Target, bis(5'-nucleosyl)-tetraphosphatase [asymmetrical]: MDKSCGVVLFNSGKVLLLRHSSISSRGGGHWDFPKGHIDDGETEIQTALRELVEETGIEQVKVVDGFRDTIIYTFSGGQEQIGKEVVFFLATTKESKVTLSHEHIDYSWLDFDSAFSRLTYDNARQVLRNAIEFYVNV

Starting antibody Fv (chains numbered sequentially; H: marks heavy-chain residues, L: light-chain residues, and target residues have no prefix): VH: QVQLVQSGAEVKKPGASVKVSCKAFGYNFTNFDIHWVRQAPGQGLEWVGWIDPEYDETNYAQKFQGRVTMTRDTSISTAYMELSRLRSDDTAVYYCARSPIFAFILNIWGQGTMVTVSS VL: DIQMTQSPSSVSASVGDRVTIACRASESGPNPLNWYQQRPGKAPQLLIYATSLLRSGVPSRFSGSGSGTDFTLTINSLQPEDFATYYCQQYSDDLVTFGGGTKLEIK

Predicted structure:
């Protein structure tokens, strides 16, 4: 099982989406939340925050306790199907400046309706909906 | 249970100050902004300002700039609003309300504190 | 500063009616609009956030819509407990603005 961790990151009622580079990722050009592969010895939240810094330069965040959502799917890894798990946490920041890594070609801070439309995959849309509903109702 | 509990009613003379408290229960106080909103008798809602309790950062409506101070004590999960140089048209119910950080969605409200300013 | 204009300022309706309340912003902003319900003698309560999303526990007869400068709150099949004042709210540049309110009275 391949595993990644990421964050649904809010600033001023907007969520941060990144656009993947075709050079650095399968399905290049898709829009998603900041996320990346878990390293040996890391917790899920350590991975999510490290990947956020690496991909965006955003360091000062506040994690919203109690939200953890998971996407599970499969993809082709050459001659076999590979299971993928992505764990998302919810966080906020006051930092709006994004410094992209080479893995991404664009970013946008989007209101919820625009982010919902911009996201490429339905399971990410469900994560966004779950995150907003959790934060408003917790 | 998540709730905000405010201090009791106040009667003040013109020119005095009032400090209203708002104690948070049932959640991590620094994970949410606290907004203050007032409502004069028979009138609509008027936003006063917000405070980010972790960083002690504030933003006030221009009408109150120079007269309002919002503070907090994170050790007791309590936000405060102080309004100085009170006038009769400051008579209102003052609400605190909680919002997800920078979302401006006032999802939990205190019960309100009546402040009466009369000579 | 953004200004919010609600209309009508009051409306009388019967149980079972469909009621629509309008909220207009003075300028088009990127930010979604929220709706609050205030029953007499009570604090306001969040009803709808992000223009169209219902707060948990809000009946499905409530709906919100709109974009740009024009937003609406609709109550389908009005119930006696819906007697209240309704406020829209938006923000711009970290400043919050409420509409003037719409008082809904049951005939």
């Amino acid at each position: 099982m391949d595993k990644s961790c990421g964050v649904v990151l809010f600033n001023s009622g907007k969520v941060l989406l990144l656009r993947h580079s075709s050079i650095s990722s399968r399905g290049g050009g898709h829009w998603d939340f900041p996320k990346g592969h878990i390293d040996d010895g890391e917790t899920e939240i350590q991975t999510a925050l490290r990947e956020l810094v690496e991909e965006t330069g955003i360091e000062q965040v506040k994690v919203v306790d109690g939200f953890r959502d998971t996407i599970i799917y499969t993809f082709s890894g050459g001659q076999e199907q590979i299971g993928k798990e992505v764990v998302f946490f919810l966080a906020t920041t006051k930092e709006s400046k994004v410094t992209l890594s080479h893995e991404h070609i664009d970013y946008s801070w989007l209101d919820f309706d625009s982010a919902f439309s911009r996201l490429t995959y339905d399971n990410a849309r469900q994560v966004l909906r779950n995150a907003i509903e959790f934060y408003v109702n917790v | 249970q998540v709730q905000l509990v405010q201090s009791g009613a106040e009667v003040k003379k013109p020119g005095a100050s009032v400090k209203v408290s708002c104690k948070a229960f049932g959640y991590n106080f620094t994970n949410f902004d606290i907004h203050w909103v007032r409502q004069a008798p028979g009138q609509g809602l008027e936003w006063v300002g917000w405070i980010d309790p972790e960083y002690d950062e504030t933003n006030y409506a221009q009408k109150f700039q120079g007269r309002v101070t919002m503070t907090r004590d994170t050790s007791i999960s309590t936000a405060y609003m102080e309004l100085s140089r009170l006038r009769s048209d400051d008579t209102a119910v003052y609400y605190c309300a909680r919002s997800p950080i920078f979302a401006f969605i006032l999802n939990i409200w205190g019960q309100g504190t009546m402040v009466t300013v009369s000579s | 500063d953004i200004q919010m204009t609600q209309s009508p300022s009051s409306v009388s309706a019967s149980v079972g009616d469909r009621v629509t309340i309008a909220c207009r912003a003075s300028e088009s902003g990127p930010n979604p609009l929220n709706w609050y319900q205030q029953r007499p003698g009570k604090a306001p309560q969040l009803l709808i956030y992000a223009t169209s999303l219902l707060r948990s526990g809000v009946p499905s007869r409530f709906s919100g819509s709109g974009s740009g400068t024009d937003f609406t709150l609709t109550i389908n099949s009005l119930q006696p407990e819906d007697f209240a004042t309704y406020y829209c709210q938006q923000y711009s540049d970290d400043l919050v603005t409420f509409g003037g309110g719409t008082k809904l009275e049951i005939k």

All structures and binding outcomes here come from computation, not measurement.

## Step 1: H:Glu57 and L:Tyr91

What happens with valine in place of H:Glu57 and glycine in place of L:Tyr91?

Predicted binding is reduced, so the start remains the working design. The glutamate forms a salt bridge with Lys94, and the tyrosine hydrogen-bonds to the Ser12 backbone. Neither replacement has a side chain able to do this, a plausible cause, though the variant cannot be reliably placed on the target.

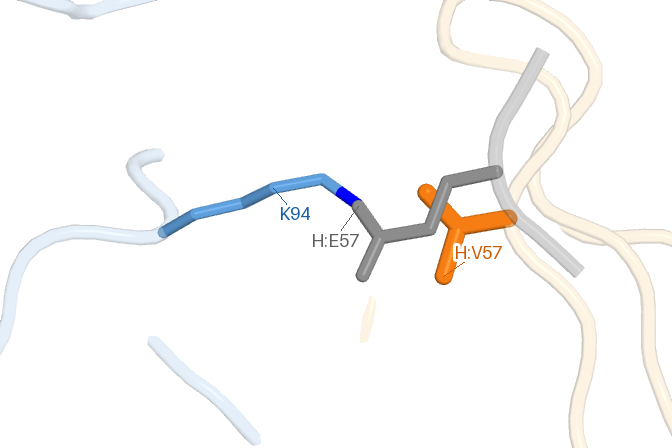
Valine in place of H:Glu57 near Lys94, with the old side chain gray, the new one orange and the target blue. Here and below, any dashes link polar atoms that lie close in one sampled model; the text follows the consensus of the predictions, so the two can differ.

## Step 2: H:Arg98 and L:Arg55

How do tyrosine in place of H:Arg98 and glutamine in place of L:Arg55 fare?

The pair ranks lower and is dropped. H:Arg98 hydrogen-bonds to the Val138 backbone, while L:Arg55 only grazes Val136 and Asn137. The new complex is too uncertain to show which change matters.

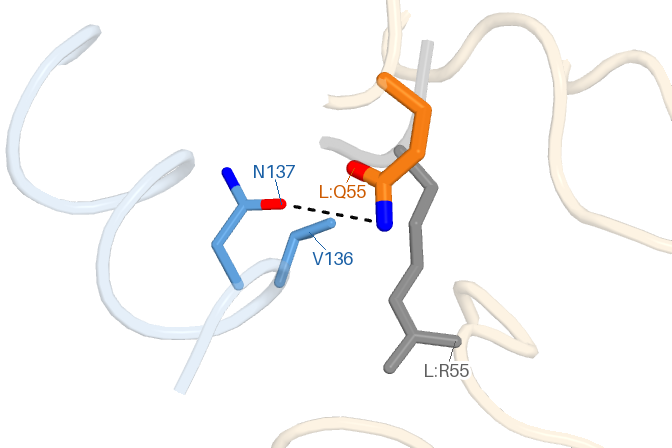
Glutamine in place of L:Arg55, beside Val136 and Asn137.

## Step 3: H:Tyr55 and H:Ile101

What follows from phenylalanine in place of H:Tyr55 and glycine in place of H:Ile101?

Predicted binding is improved, and both changes join the working design. The ring still rests against Lys94 without its hydroxyl. Glycine gives up packing with Thr92 but keeps the backbone hydrogen bond to Tyr135. Ser12 gains packing from H:Phe104 and a hydrogen bond from L:Asp94, perhaps because a more flexible CDR-H3 settles differently.

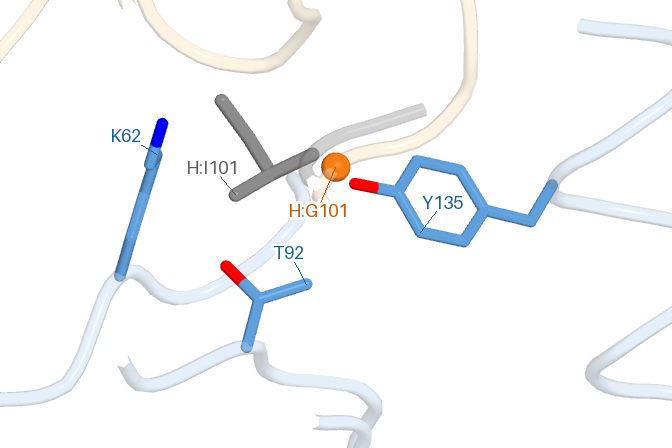
Glycine in place of H:Ile101, with Lys62, Thr92 and Tyr135.

## Step 4: H:Asp52 and H:Arg98

What about serine in place of H:Asp52 and lysine in place of H:Arg98?

This variant comes out far behind in the prediction and is set aside. The aspartate pairs with Lys62 and lies against Lys94, while the arginine bonds to the Val138 backbone. No dependable structure emerges, but removing a negative charge beside two target lysines is plausibly costly.

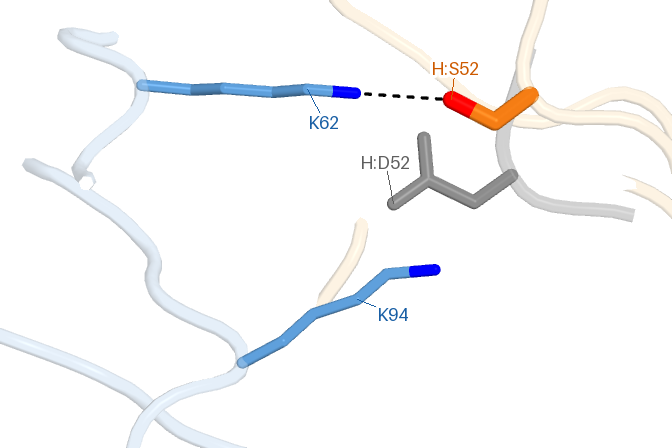
Serine in place of H:Asp52, near Lys62 and Lys94.

## Step 5: H:Arg98 and H:Phe102

And lysine in place of H:Arg98 together with leucine in place of H:Phe102?

The result is expected to be a weaker binder and is not kept. Lysine preserves the bond to Val138. The phenylalanine lies against Asn11, Thr92, Thr93 and Lys94, with backbone bonds to Ser12 and Gly13, whereas leucine retains only Lys94. H:Asn31 and H:Gly101 also lose their bonds to Tyr135, and new contacts elsewhere apparently fail to compensate.

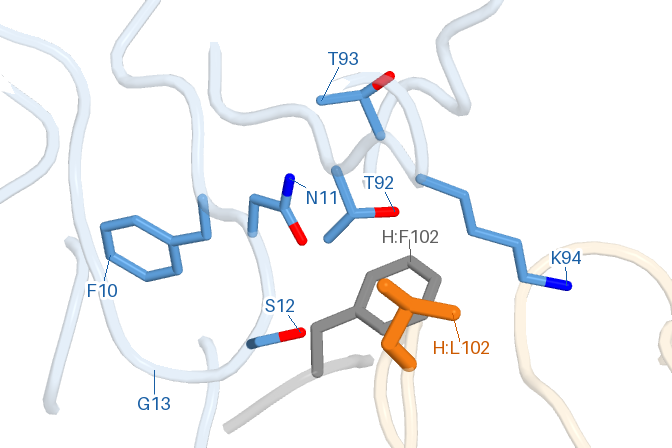
Leucine in place of H:Phe102, with Phe10 to Gly13 and Thr92 to Lys94.

## Step 6: H:Ile105 and L:Pro32

What do valine in place of H:Ile105 and tyrosine in place of L:Pro32 do?

The design ranks higher, and both are carried forward. Valine loosens the contact with Val136. Where proline only brushes Asp111 and Phe112, tyrosine packs against Asp111 and hydrogen-bonds to the Gly13 backbone, so its reach may outweigh that loss. The CDR-H3 backbone bond to Gly13 shifts from H:Phe102 to H:Gly101.

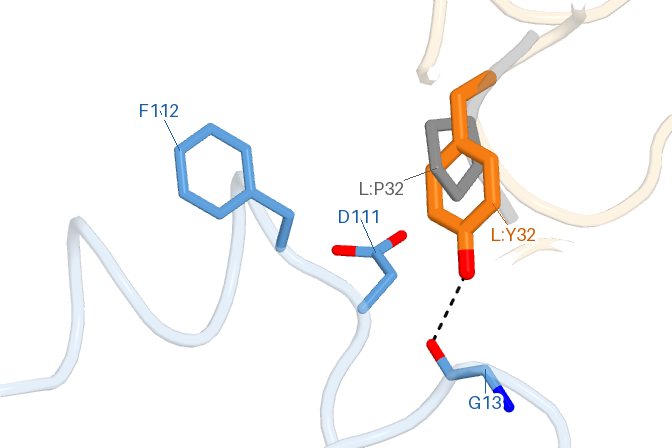
Tyrosine in place of L:Pro32, with Gly13, Asp111 and Phe112.

## Step 7: H:Pro100 and L:Arg55

Where do glutamine in place of H:Pro100 and valine in place of L:Arg55 lead?

Predicted binding is sharply reduced, and the working design stands. Proline sits against Tyr135 and Val136. Glutamine bonds to the backbones of Tyr135 and Val138 but leaves Val136, and bonds elsewhere to Asp65, Tyr135 and Gly13 disappear. A long polar side chain may suit this hydrophobic patch poorly. L:Val55, like the arginine, makes little contact.

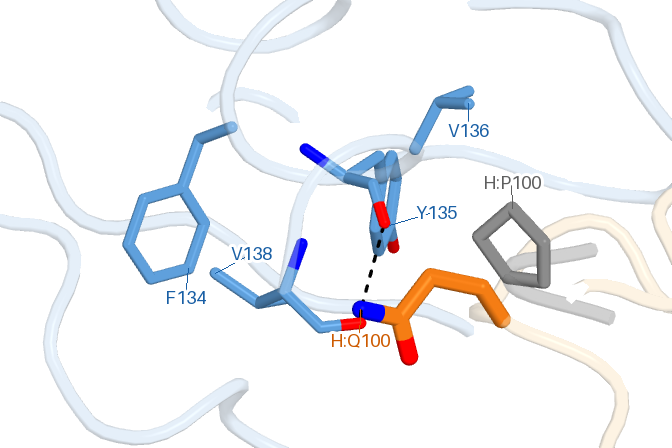
Glutamine in place of H:Pro100, near Tyr135, Val136 and Val138.

## Step 8: H:Phe32, H:Ala103 and L:Ser56

What comes of isoleucine in place of H:Phe32 and tyrosine in place of both H:Ala103 and L:Ser56?

The variant ranks far lower and is discarded. Beforehand, the phenylalanine covers Tyr135 and Val138, the alanine skims Gly13, and the serine holds Asn137. Lost aromatic packing or crowding by the tyrosines could be responsible, but there is no trustworthy structure to check.

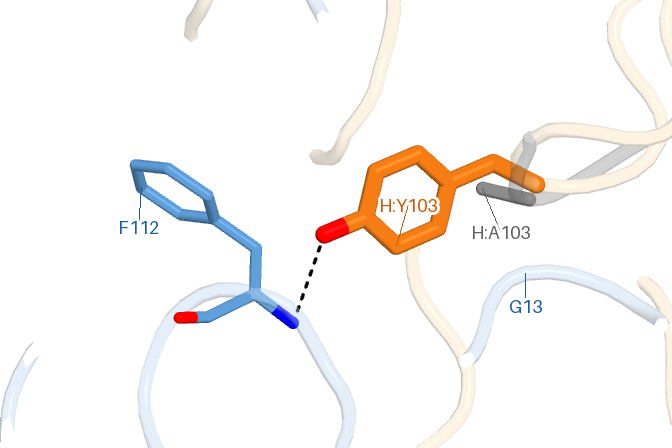
Tyrosine in place of H:Ala103, near Gly13 and Phe112.

## Step 9: H:Asn28, H:Gly101 and L:Ser56

How about methionine in place of H:Asn28, lysine in place of H:Gly101 and threonine in place of L:Ser56?

A much weaker binder is expected, so none is kept. Methionine forfeits the hydrogen bond to Asp65. Lysine keeps the backbone bond to Gly13, and threonine adds a bond to Asn137. However, Lys62 loses its salt bridge with H:Asp52 and its bond with H:Thr30, which may matter more.

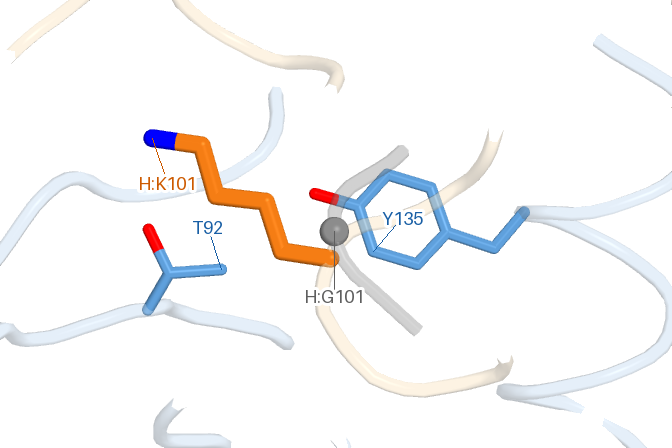
Lysine in place of H:Gly101, with Thr92 and Tyr135.

## Step 10: H:Pro100, L:Tyr91 and L:Ser92

What results from valine in place of H:Pro100, histidine in place of L:Tyr91 and tyrosine in place of L:Ser92?

They come out behind in the prediction and are dropped. Valine preserves packing with Tyr135 and Val136 but not the backbone bond to Tyr135. Histidine loses the bond to Ser12, probably for lack of reach, and L:Tyr92 finds no lasting partner. The bonds from H:Asn28 to Asp65 and H:Asn31 to Tyr135 also go.

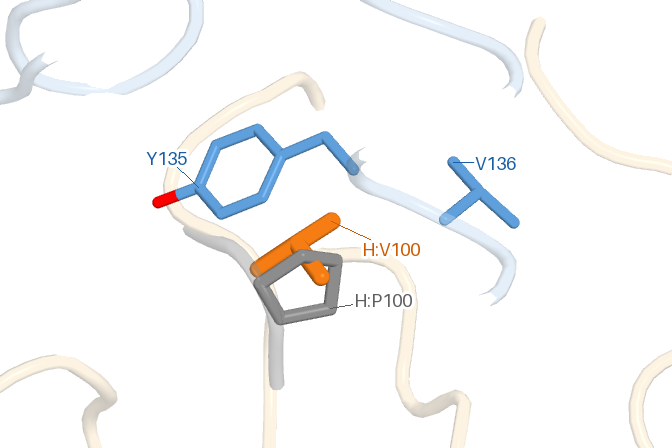
Valine in place of H:Pro100, beside Tyr135 and Val136.

## Step 11: H:Arg98, L:Asn31 and L:Ser56

What is the effect of glycine in place of H:Arg98, glutamine in place of L:Asn31 and leucine in place of L:Ser56?

Predicted binding is reduced, leaving the working design as it is. Glutamine makes only glancing contacts, and leucine keeps serine's hold on Asn137. Glycine loses the bond to Val138, and H:Pro100 slips off Val136. These losses seem the likeliest explanation.

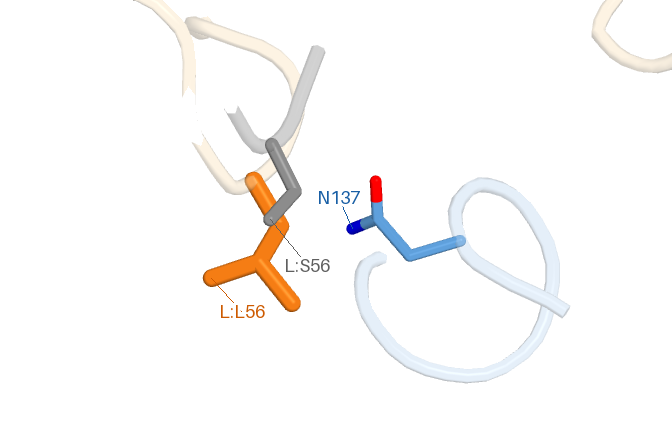
Leucine in place of L:Ser56, beside Asn137.

## Step 12: H:Glu54 and L:Asn31

How does the design respond to tyrosine in place of H:Glu54 and serine in place of L:Asn31?

It comes out far ahead in the prediction and becomes the working design. Tyrosine lies against Lys62 as glutamate did, and serine, like asparagine, hardly meets Asp111. H:Phe55 gains packing with Val61, and H:Phe102 with Val136. A ring may cover the lysine's hydrocarbon stem better, though these modest differences do not fully explain so large a gain.

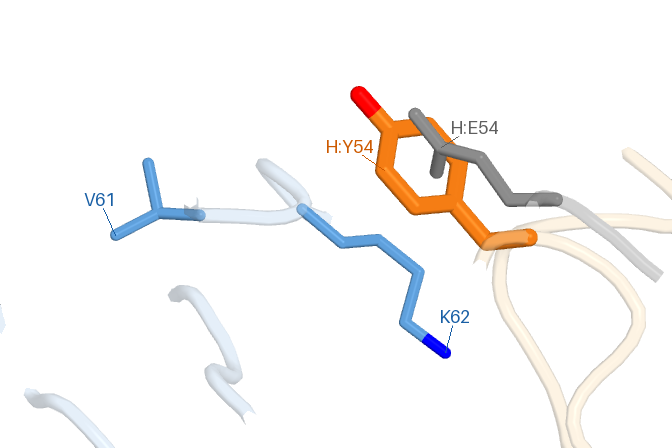
Tyrosine in place of H:Glu54, with Val61 and Lys62.

## Step 13: H:Thr30, H:Pro100 and L:Asp94

What happens with leucine in place of H:Thr30, alanine in place of H:Pro100 and serine in place of L:Asp94?

This set ranks lower and is not adopted. Leucine keeps the backbone bond to Lys62, and alanine still meets Tyr135 and Val136. The visible loss is the hydrogen bond from L:Asp94 to Ser12, for which a carboxylate is probably a better partner than a short hydroxyl side chain.

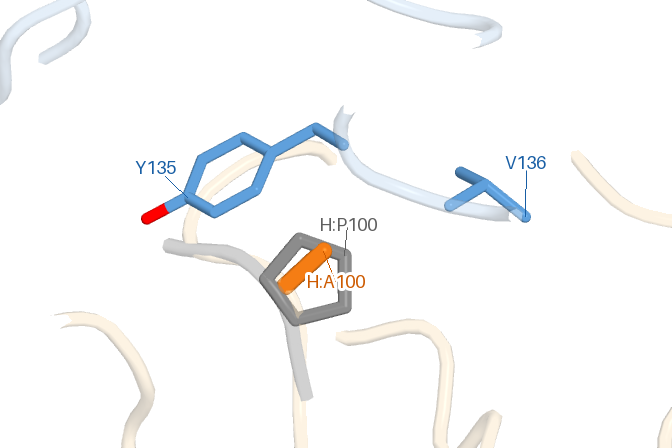
Alanine in place of H:Pro100, beside Tyr135 and Val136.

## Step 14: H:Ala103, L:Gly29 and L:Arg55

How do glycine in place of H:Ala103, isoleucine in place of L:Gly29 and lysine in place of L:Arg55 fare?

The variant is expected to be a stronger binder, and all three are kept. None of these positions does more than graze the target, before or after. The benefit looks indirect, perhaps through loop shape: H:Phe104 now packs against Phe112, L:Pro30 meets Asp111, and L:Ser31 hydrogen-bonds to Asp113.

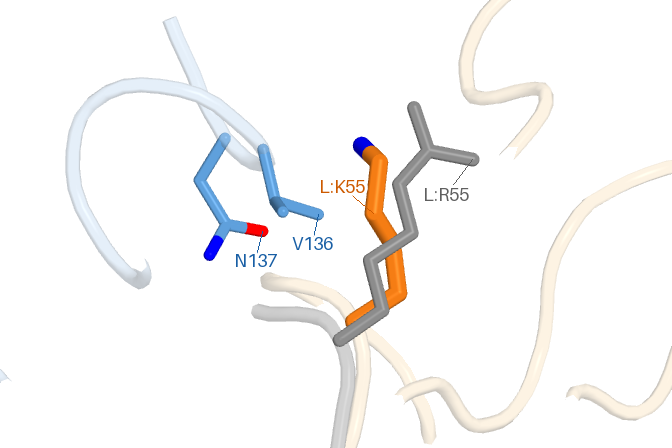
Lysine in place of L:Arg55, near Val136 and Asn137.

## Step 15: H:Tyr54 and H:Phe55

What about aspartate in place of H:Tyr54 and asparagine in place of H:Phe55?

Predicted binding is greatly reduced, and neither is kept. Aspartate gains a salt bridge with Lys62 but loses tyrosine's bond to the Val61 backbone. Asparagine abandons the ring's packing across Gln60, Val61, Lys62, Thr93 and Lys94, and CDR-H1 loses contacts with Val64 and Asp65. Added charge pairing seems a poor substitute for aromatic coverage here.

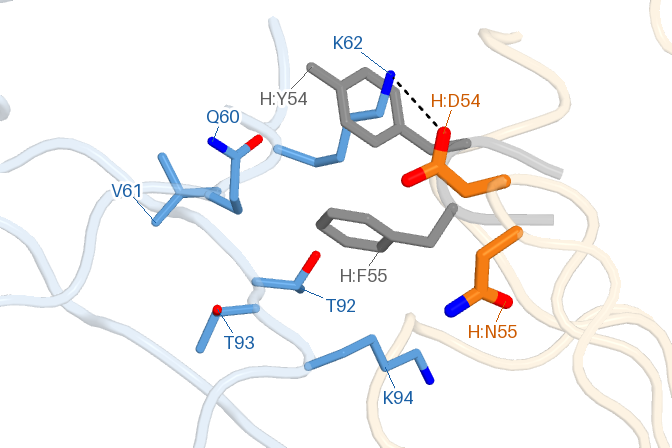
Aspartate in place of H:Tyr54 and asparagine in place of H:Phe55, with Gln60 to Lys62 and Thr92 to Lys94.

## What the predictions favor

The best design combines steps 3, 6, 12 and 14. It ranks far higher than the start, and its interface is predicted with confidence.

Final sequence: VH: QVQLVQSGAEVKKPGASVKVSCKAFGYNFTNFDIHWVRQAPGQGLEWVGWIDPYFDETNYAQKFQGRVTMTRDTSISTAYMELSRLRSDDTAVYYCARSPGFGFVLNIWGQGTMVTVSS VL: DIQMTQSPSSVSASVGDRVTIACRASESIPSYLNWYQQRPGKAPQLLIYATSLLKSGVPSRFSGSGSGTDFTLTINSLQPEDFATYYCQQYSDDLVTFGGGTKLEIK

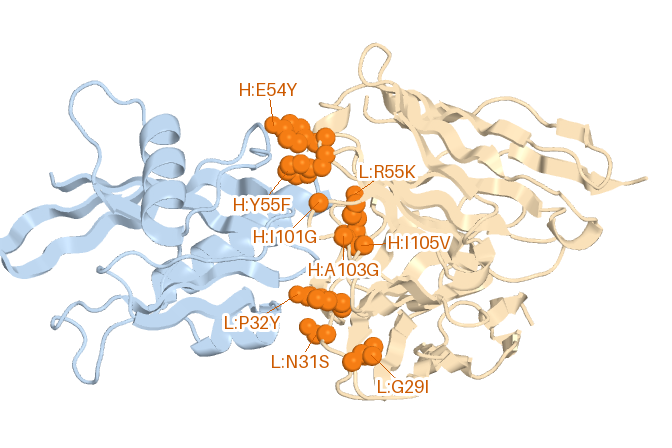
The final complex, with the target pale blue, the binder pale orange and side chains that differ from the start as orange spheres.

Because the changes come in groups, preferences at single positions are inferences. Around Lys62 and Lys94, the predictions favor acids at H:33 and H:52 for salt bridges, together with aromatic rings at H:54 and H:55. Nearby, H:Asn28 and H:Asn31 supply amides that bond to Asp65.

Along Tyr135 to Val138, they favor phenylalanine at H:32 and H:102, proline at H:100, glycine at H:101 and a long hydrogen-bond donor such as arginine at H:98. Ser12, Gly13 and Asp111 to Asp113 are best served by tyrosines at L:32 and L:91, aspartate at L:94, serine at L:31 and phenylalanine at H:104.

The predictions argue against removing the acid at H:52, trading interface rings for smaller side chains, and putting long or bulky residues at H:100, H:101 or H:103. A new hydrogen bond or salt bridge is unlikely to improve predicted binding if it costs established packing and neighboring bonds.